The binder, a nanobody, covers a largely helical, hydrophobic face of a TetR-like C-terminal domain-containing protein from Clostridium sp., along with a neighboring loop and the start of the chain.

Target sequence: MDYTFIEKLKDAIRHCKIPLDTTSSEIEAHYCISFAISGCIGVIQKWLEDDMKTSPKNMAEITVKLL

Starting nanobody: DVQLVESGGGLVQAGGSLRLSCAASGFTFNTVLDYWGRQAPGKGREWVSGILGNTGYTAYASSVKGRFTISRDNAKNTLYLQMNNLKPEDTALYYCVKLVLKVDYSSGTFYLEDYWGQGTQVTVSS

Predicted structure:
């Protein structure tokens, strides 16, 4: 396992905005958080199921496009 | 605000067994991944085994498959690594890592934060 994927994923997710402006609801934020957690888990699980064949750089790029 | 403390390392003869524990304290909500890594003297870090947050899916490095078993007790907030049929090449500092999804409410962004234990030494003599 290449720790580079984790670092790239940490950088990538900082570009994902939650709609927490003055009109956003607290409920909406909770669903966004639940979605983001499940998405990260799903992407990592698929990668592990594929024996980590996709490079960490490509995994990070894919993750950015999905988020 | 998460602290990880490893235990269970020590000196063991080849073919022996050890069980490592990683006790987590603090807020452990939104865990994405828990994993064990190791670092042998003069070598880089090597990923050993991981277990995913809510699904519990487990994965292993090829060098440890069939010998090591990762598990987690959510009630005790503790991650385990059962190491059987230990070999001299398993000698390393073993550390646990918890990857957590967090929210920065001031900026409205997600971020991932990893928390690291100090490590526990495993030494396997021939």
């Amino acid at each position: 396992m290449d720790y580079t994927f984790i670092e790239k994923l940490k950088d990538a997710i900082r570009h994902c905005k939650i709609p927490l402006d003055t009109t956003s609801s607290e409920i909406e934020a909770h669903y966004c958080i639940s979605f983001a957690i499940s998405g990260c888990i799903g992407v990592i699980q698929k990668w592990l199921e594929d024996d980590m064949k996709t490079s960490p750089k490509n995994m990070a790029e894919i993750t950015v496009k999905l988020l | 605000d998460v602290q990880l403390v490893e235990s269970g390392g020590g000196l063991v003869q080849a073919g022996g067994s050890l069980r490592l524990s990683c006790a987590a304290s603090g807020f452990t909500f939104n865990t994405v991944l828990d994993y064990w890594g190791r670092q042998a003297p003069g070598k880089g870090r090597e990923w050993v085994s991981g277990i995913l947050g809510n699904t519990g899916y487990t994965a292993y490095a090829s060098s440890v498959k069939g010998r090591f078993t990762i598990s987690r007790d959510n009630a005790k907030n503790t991650l385990y690594l059962q190491m059987n049929n230990l070999k001299p090449e398993d000698t390393a500092l073993y550390y646990c890592v918890k990857l957590v999804l967090k929210v920065d409410y001031s900026s409205g962004t997600f971020y991932l934060e990893d928390y690291w234990g100090q490590g526990t030494q495993v030494t396997v003599s021939s």

Numbering is sequential along each chain, with no antibody scheme, and substitutions are always in the binder. Every structure and outcome here is computed, with designs judged at their modelled interface, and nothing is measured.

## Step 1: CDR3

G108 makes a backbone hydrogen bond with target I18, Y111 touches target R14, and L112 meets target L9, K10 and I13. What do G108N, Y111W and L112A do?

Prediction: The set is neutral. N108 keeps the bond and reaches target L20, W111 stays on R14, and A112 loses L9, perhaps an even trade.

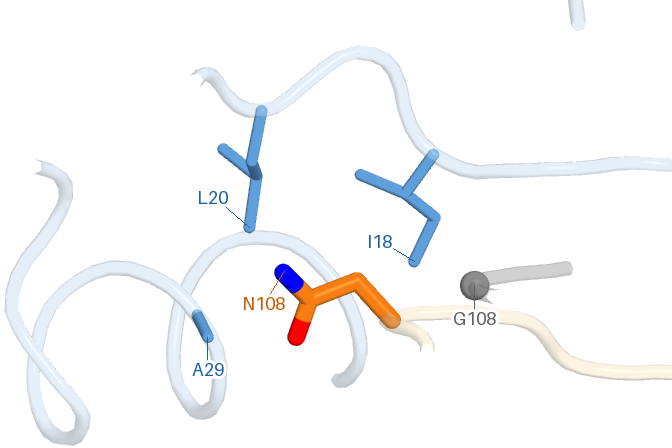
G108N near target I18 and L20, with the old side chain gray, the new orange and the target blue. Only one of the repeated predictions is pictured each time, with dashes for its possible hydrogen bonds; only those that persist from model to model count as bonds in the text.

## Step 2: CDR1 and CDR2

V32 rests on target C40, and L52 on target I41, I44 and Q45. How do V32F and L52Q fare?

Prediction: They are harmful, and no reliable binding pose emerges. The bulky ring may not fit against the helix, though glutamine could also be responsible.

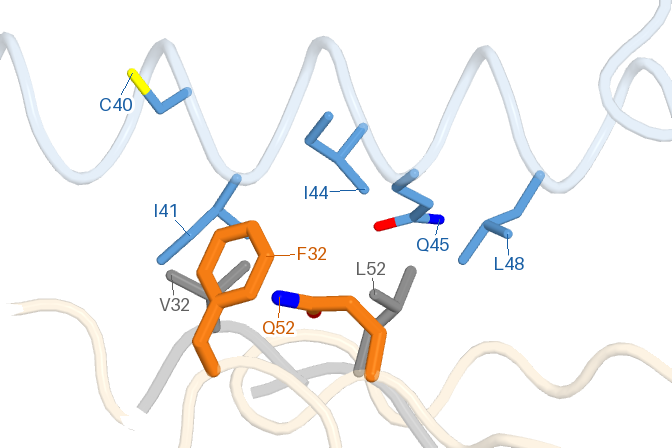
V32F and L52Q with target C40, I41, I44 and Q45.

## Step 3: Positions 111 and 112

Y111 lies against target R14, and L112 against target L9, K10 and I13. What about Y111R with L112I?

Prediction: Binding is about the same. R111 has no lasting contact and I112 loses L9, suggesting that neither contact is essential.

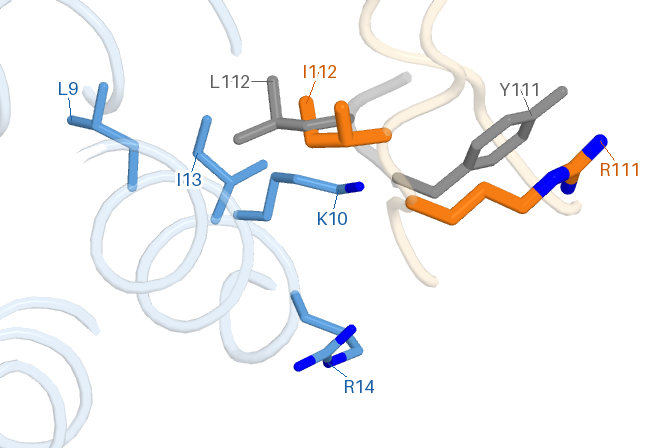
Y111R and L112I with target L9, K10, I13 and R14.

## Step 4: CDR2 and CDR3

Y57 covers target Q45, L48 and E49. G108 bonds to target I18, while F110 nestles among target I13, I18, C32, I33 and A36 and bonds to the C16 backbone. What follows from Y57I, G108W and F110K?

Prediction: The effect is neutral. I57 keeps only Q45, W108 meets target L20 and T23, and K110 hydrogen-bonds to the target L67 backbone. These new contacts may offset the lost backbone pairing.

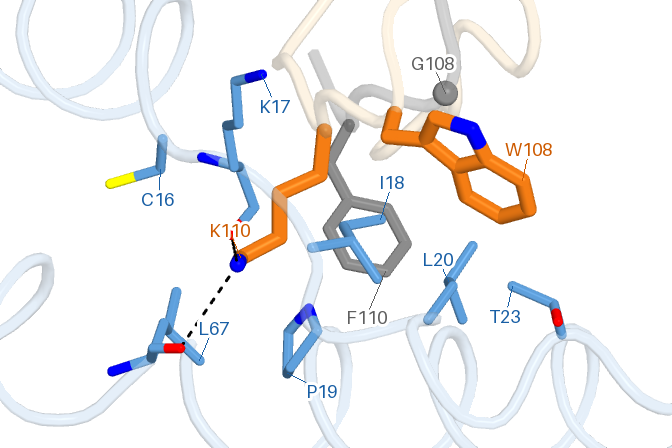
F110K and G108W with target C16, I18, L20, T23 and L67.

## Step 5: Positions 54, 57 and 111

N54 touches target I41, Y57 target Q45, L48 and E49, and Y111 target R14. Do N54D, Y57L and Y111G matter?

Prediction: Together they are harmless. D54 disengages, L57 grazes Q45 and G111 grazes target I13. The thinner contacts do not explain the tolerance.

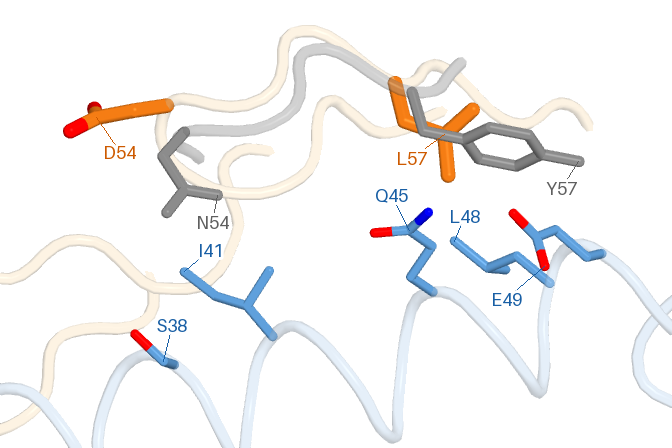
Y57L and N54D with target I41, Q45, L48 and E49.

## Step 6: Alanine at 52

L52 leans on target I41, I44 and Q45. What does L52A do alone?

Prediction: It is neutral. Alanine only brushes I41 and Q45, but binder V32 picks up I44 and binder W47 reaches target L48, possibly compensating.

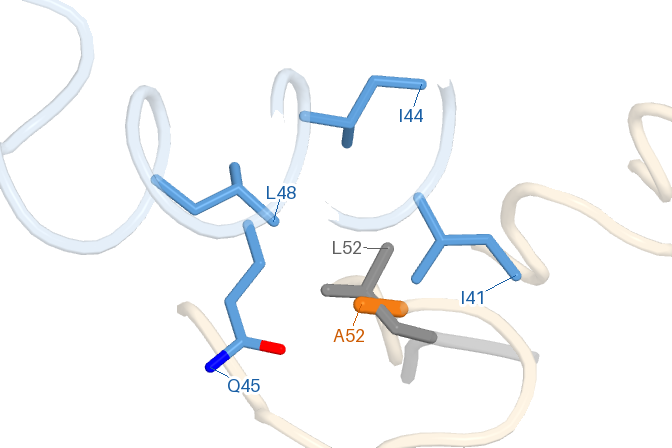
L52A with target I41, I44, Q45 and L48.

## Step 7: Lysine at 52

What if L52K puts a charge at that same contact with target I41, I44 and Q45?

Prediction: This is harmless. The pose shifts, and K52 touches target M1, hydrogen-bonds to the target L48 backbone and forms a salt bridge with target D51. The flexible side chain apparently finds replacement partners.

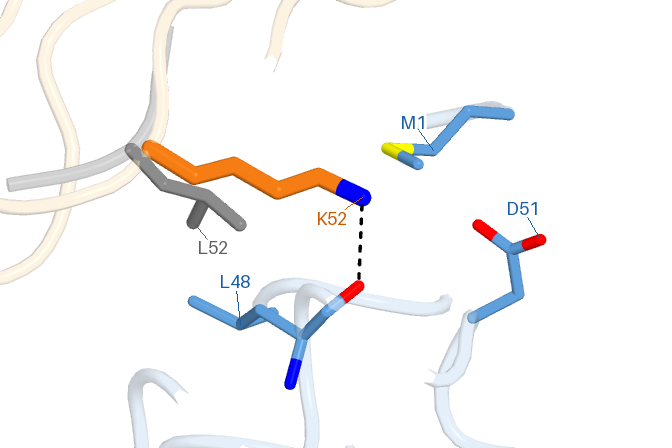
L52K with target M1, L48 and D51, the old binder laid onto the new pose.

## Step 8: Positions 52 and 110

L52 meets target I41, I44 and Q45, and F110 fills the hydrophobic patch around target I18. How do L52V and F110L compare?

Prediction: They bring a gain, and the design becomes the running best. V52 touches Q45, while L110 keeps I18 and the backbone bond to target C16. Smaller side chains may seat more easily, but the reduced contacts show neither why nor which substitution helps.

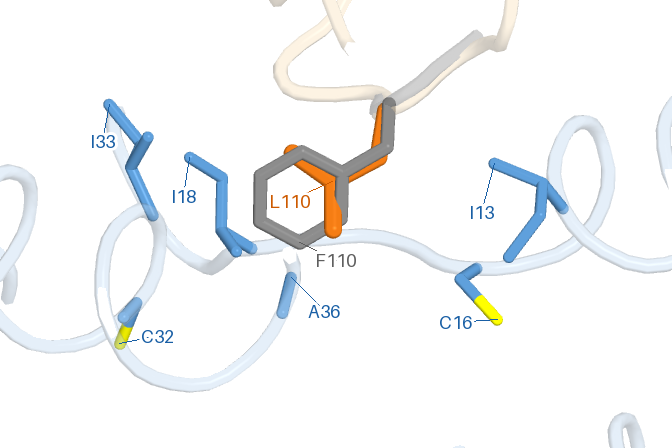
F110L with target I13, C16, I18, I33 and A36.

## Step 9: Acids at 35 and 112

Y35 in CDR1 packs against target Y3, and L112 against target L9, K10 and I13. What happens with Y35E and L112D?

Prediction: The pair is deleterious. D112 forms a salt bridge with target R14 but leaves L9 and I13, and E35 hardly reaches Y3. Placing charges beside hydrophobic surface probably costs more than the bridge returns.

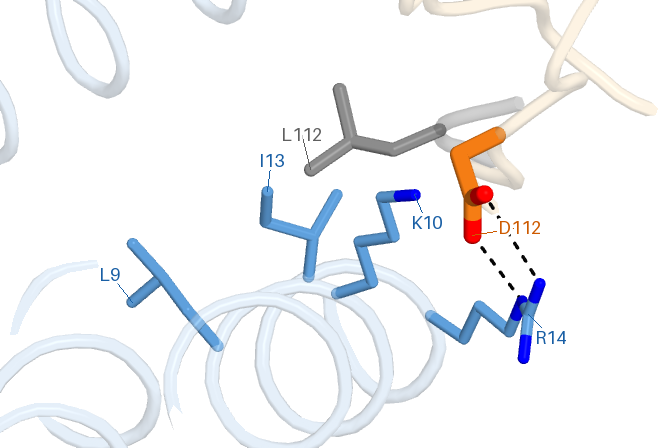
L112D with target L9, K10, I13 and R14.

## Step 10: Phenylalanine at 57

Y57 spans target Q45, L48 and E49. Does removing its hydroxyl with Y57F change anything?

Prediction: The substitution is neutral. F57 keeps the same partners, so the hydroxyl seems dispensable.

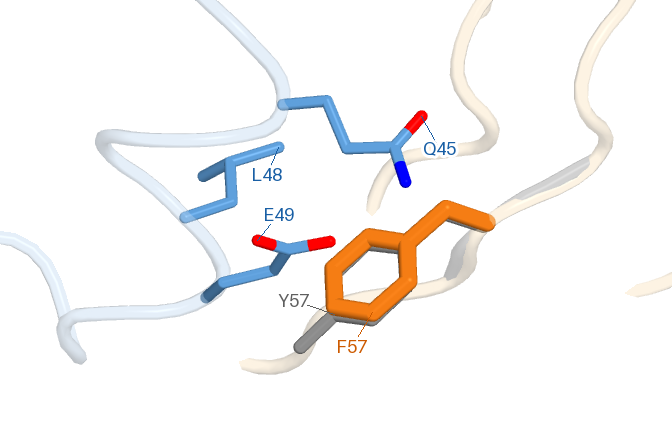
Y57F with target Q45, L48 and E49.

## Step 11: Positions 55 and 101

T55 hydrogen-bonds to target Q45, and L101 in CDR3 sits on target A36 and I37. What do T55I and L101V do?

Prediction: The design binds worse. I55 loses contact, and V101 trades A36 for target I13. Earlier variants shed the Q45 bond harmlessly, which casts suspicion on valine's shape without isolating it.

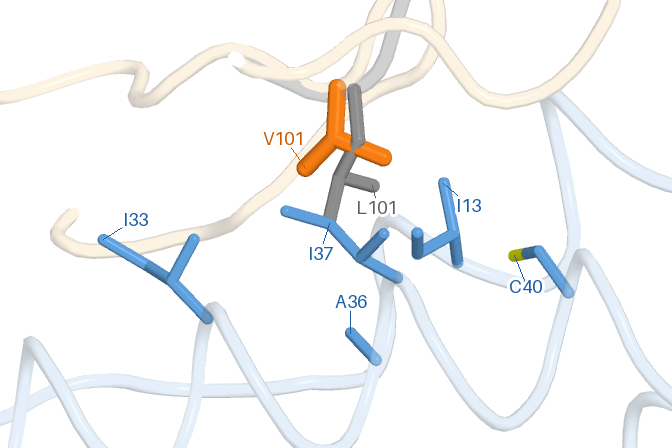
L101V with target I13, A36 and I37.

## Step 12: Position 33

In the running best, binder L33 only skims target I6 and I44. What comes of L33I?

Prediction: It is beneficial and is carried forward. The isoleucine lightly touches target M1, I44 and L48, while binder T109 gains target R14 and binder L112 gains target C40. With direct contact so faint, the benefit may come from how the loops settle.

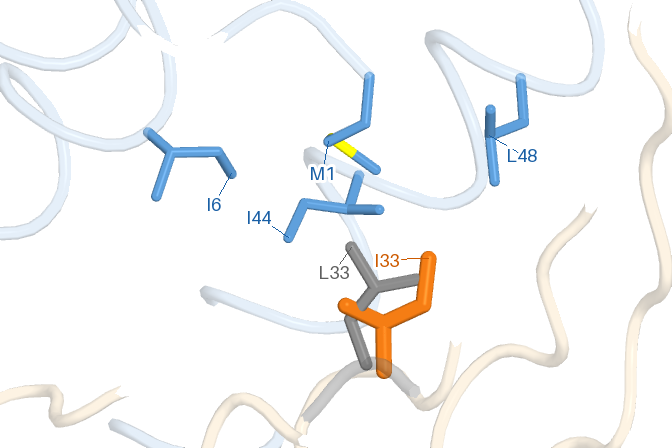
L33I with target M1, I6, I44 and L48.

## Step 13: Serine at 57

Y57 still lies across target Q45, L48 and E49. How does Y57S fare?

Prediction: It destabilizes the complex. Serine scarcely reaches E49, and binder V32 loses target I37, C40 and I41. Since isoleucine, leucine and phenylalanine were tolerated in earlier designs, hydrophobic bulk here may help hold the binder in place.

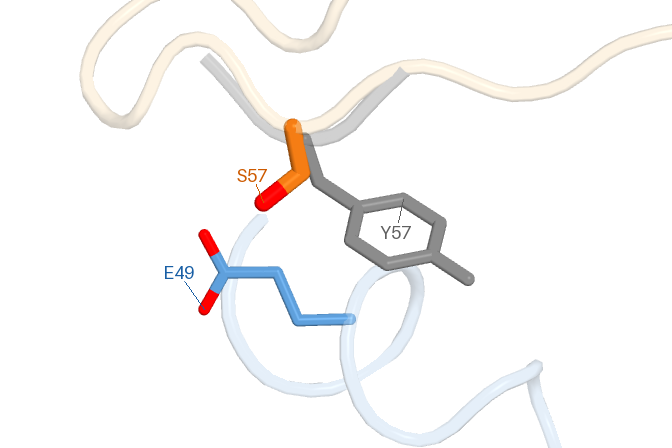
Y57S with target E49, the old binder laid onto the new pose.

## Step 14: Positions 30, 101 and 109

N30 in CDR1 touches target I37, L101 target A36 and I37, and T109 target R14. What results from N30G, L101I and T109D?

Prediction: The result is a loss. I101 keeps its partners and D109 forms a salt bridge with target K17, but G30 and binder V32 both leave I37. Lost cover there, or a side chain at 101 that again branches near the backbone, could be the cause.

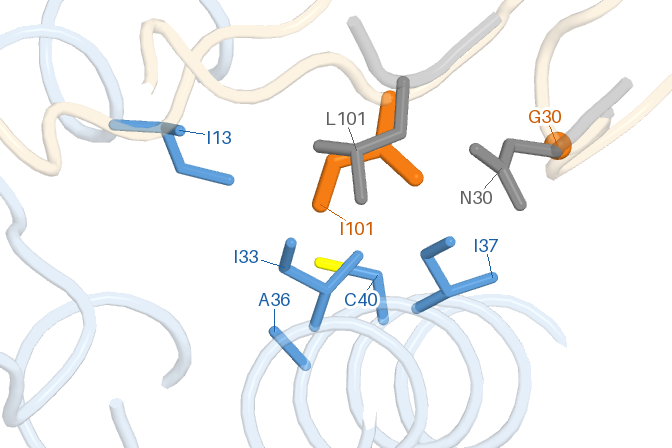
L101I and N30G with target I13, A36 and I37.

## Step 15: Positions 52 and 53

V52 contacts target I41 and Q45, and G53 just brushes I41. What about V52L with G53M?

Prediction: These are harmful. L52 retains only Q45, and M53 finds no steady partner. The added bulk, or the loss of glycine's flexibility, may disturb CDR2.

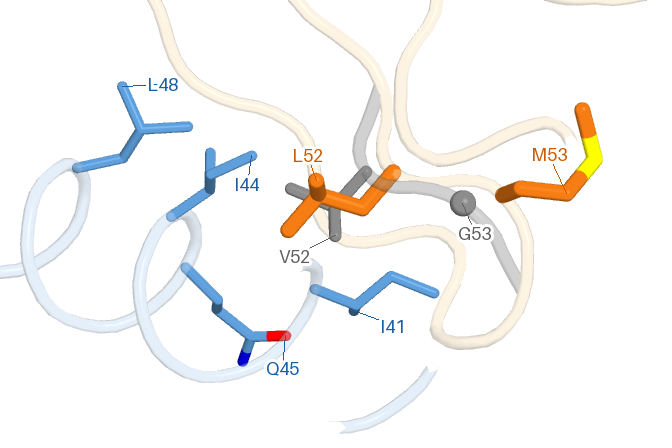
V52L and G53M with target I41, I44, Q45 and L48.

## Step 16: Positions 52, 55 and 105

V52 meets target I41 and Q45, T55 hydrogen-bonds to Q45, and Y105 in CDR3 grazes target L20. What do V52D, T55S and Y105P do?

Prediction: They are helpful and are kept. The pose shifts: D52 rests on target L48, S55 disengages and P105 still grazes L20. Binder N30 gains target I41, and binder V32 moves onto target I44. The new seating may explain the gain, with no single substitution clearly responsible.

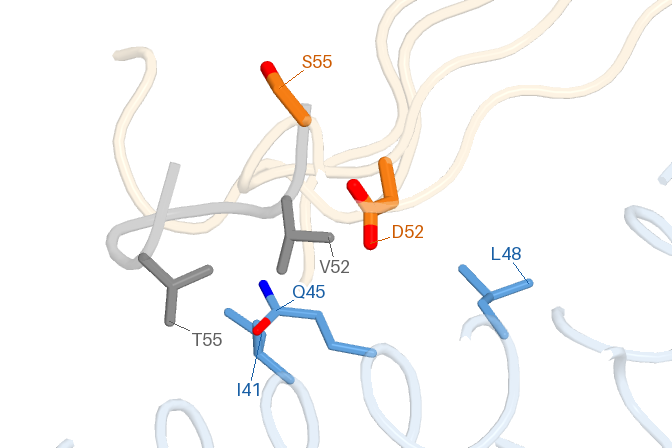
V52D and T55S with target I41, Q45 and L48.

## The overall best

Step 16 gives the best design, carrying L33I, L52D, T55S, Y105P and F110L relative to the start. It is predicted to bind far better than the starting nanobody, with moderate confidence in the modelled interface.

Final sequence: DVQLVESGGGLVQAGGSLRLSCAASGFTFNTVIDYWGRQAPGKGREWVSGIDGNSGYTAYASSVKGRFTISRDNAKNTLYLQMNNLKPEDTALYYCVKLVLKVDPSSGTLYLEDYWGQGTQVTVSS

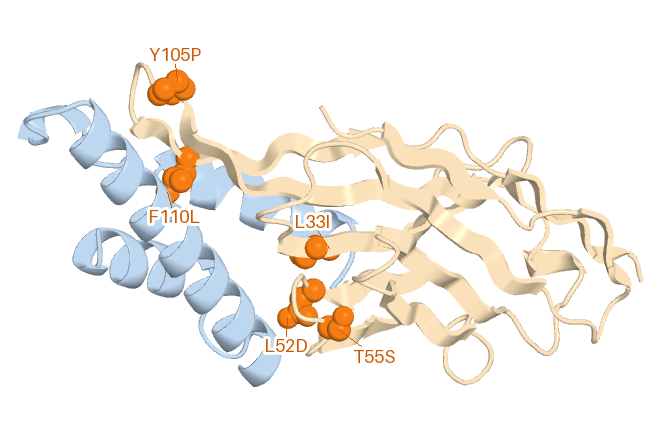
The final complex, target pale blue and binder pale orange, with changed side chains as orange spheres.

## What this target wants

The predictions favor aliphatic CDR3 side chains on the target's helices: binder L99 on I6, L101 on I13, I37 and I41, V103 on I18, I33 and I37, and L112 on L9, K10 and I13. Binder G108 and L110 pair through their backbones with target I18 and C16, and binder D114 forms a salt bridge with target K10.

Elsewhere, the models favor isoleucine at binder position 33 and a sizeable hydrophobic residue at 57, near target L48. Binder Y35, R45, W47 and Y95 surround target Y3, though only Y35 was varied. Binder positions 52 and 111 accept diverse side chains.

Serine at 57 is the clearest thing to avoid. Predicted losses from combined substitutions also argue for caution with a large ring at 32, acids at 35 and 112, methionine at 53, and valine or isoleucine at 101. A new salt bridge is no guarantee of a predicted gain on this mostly hydrophobic surface.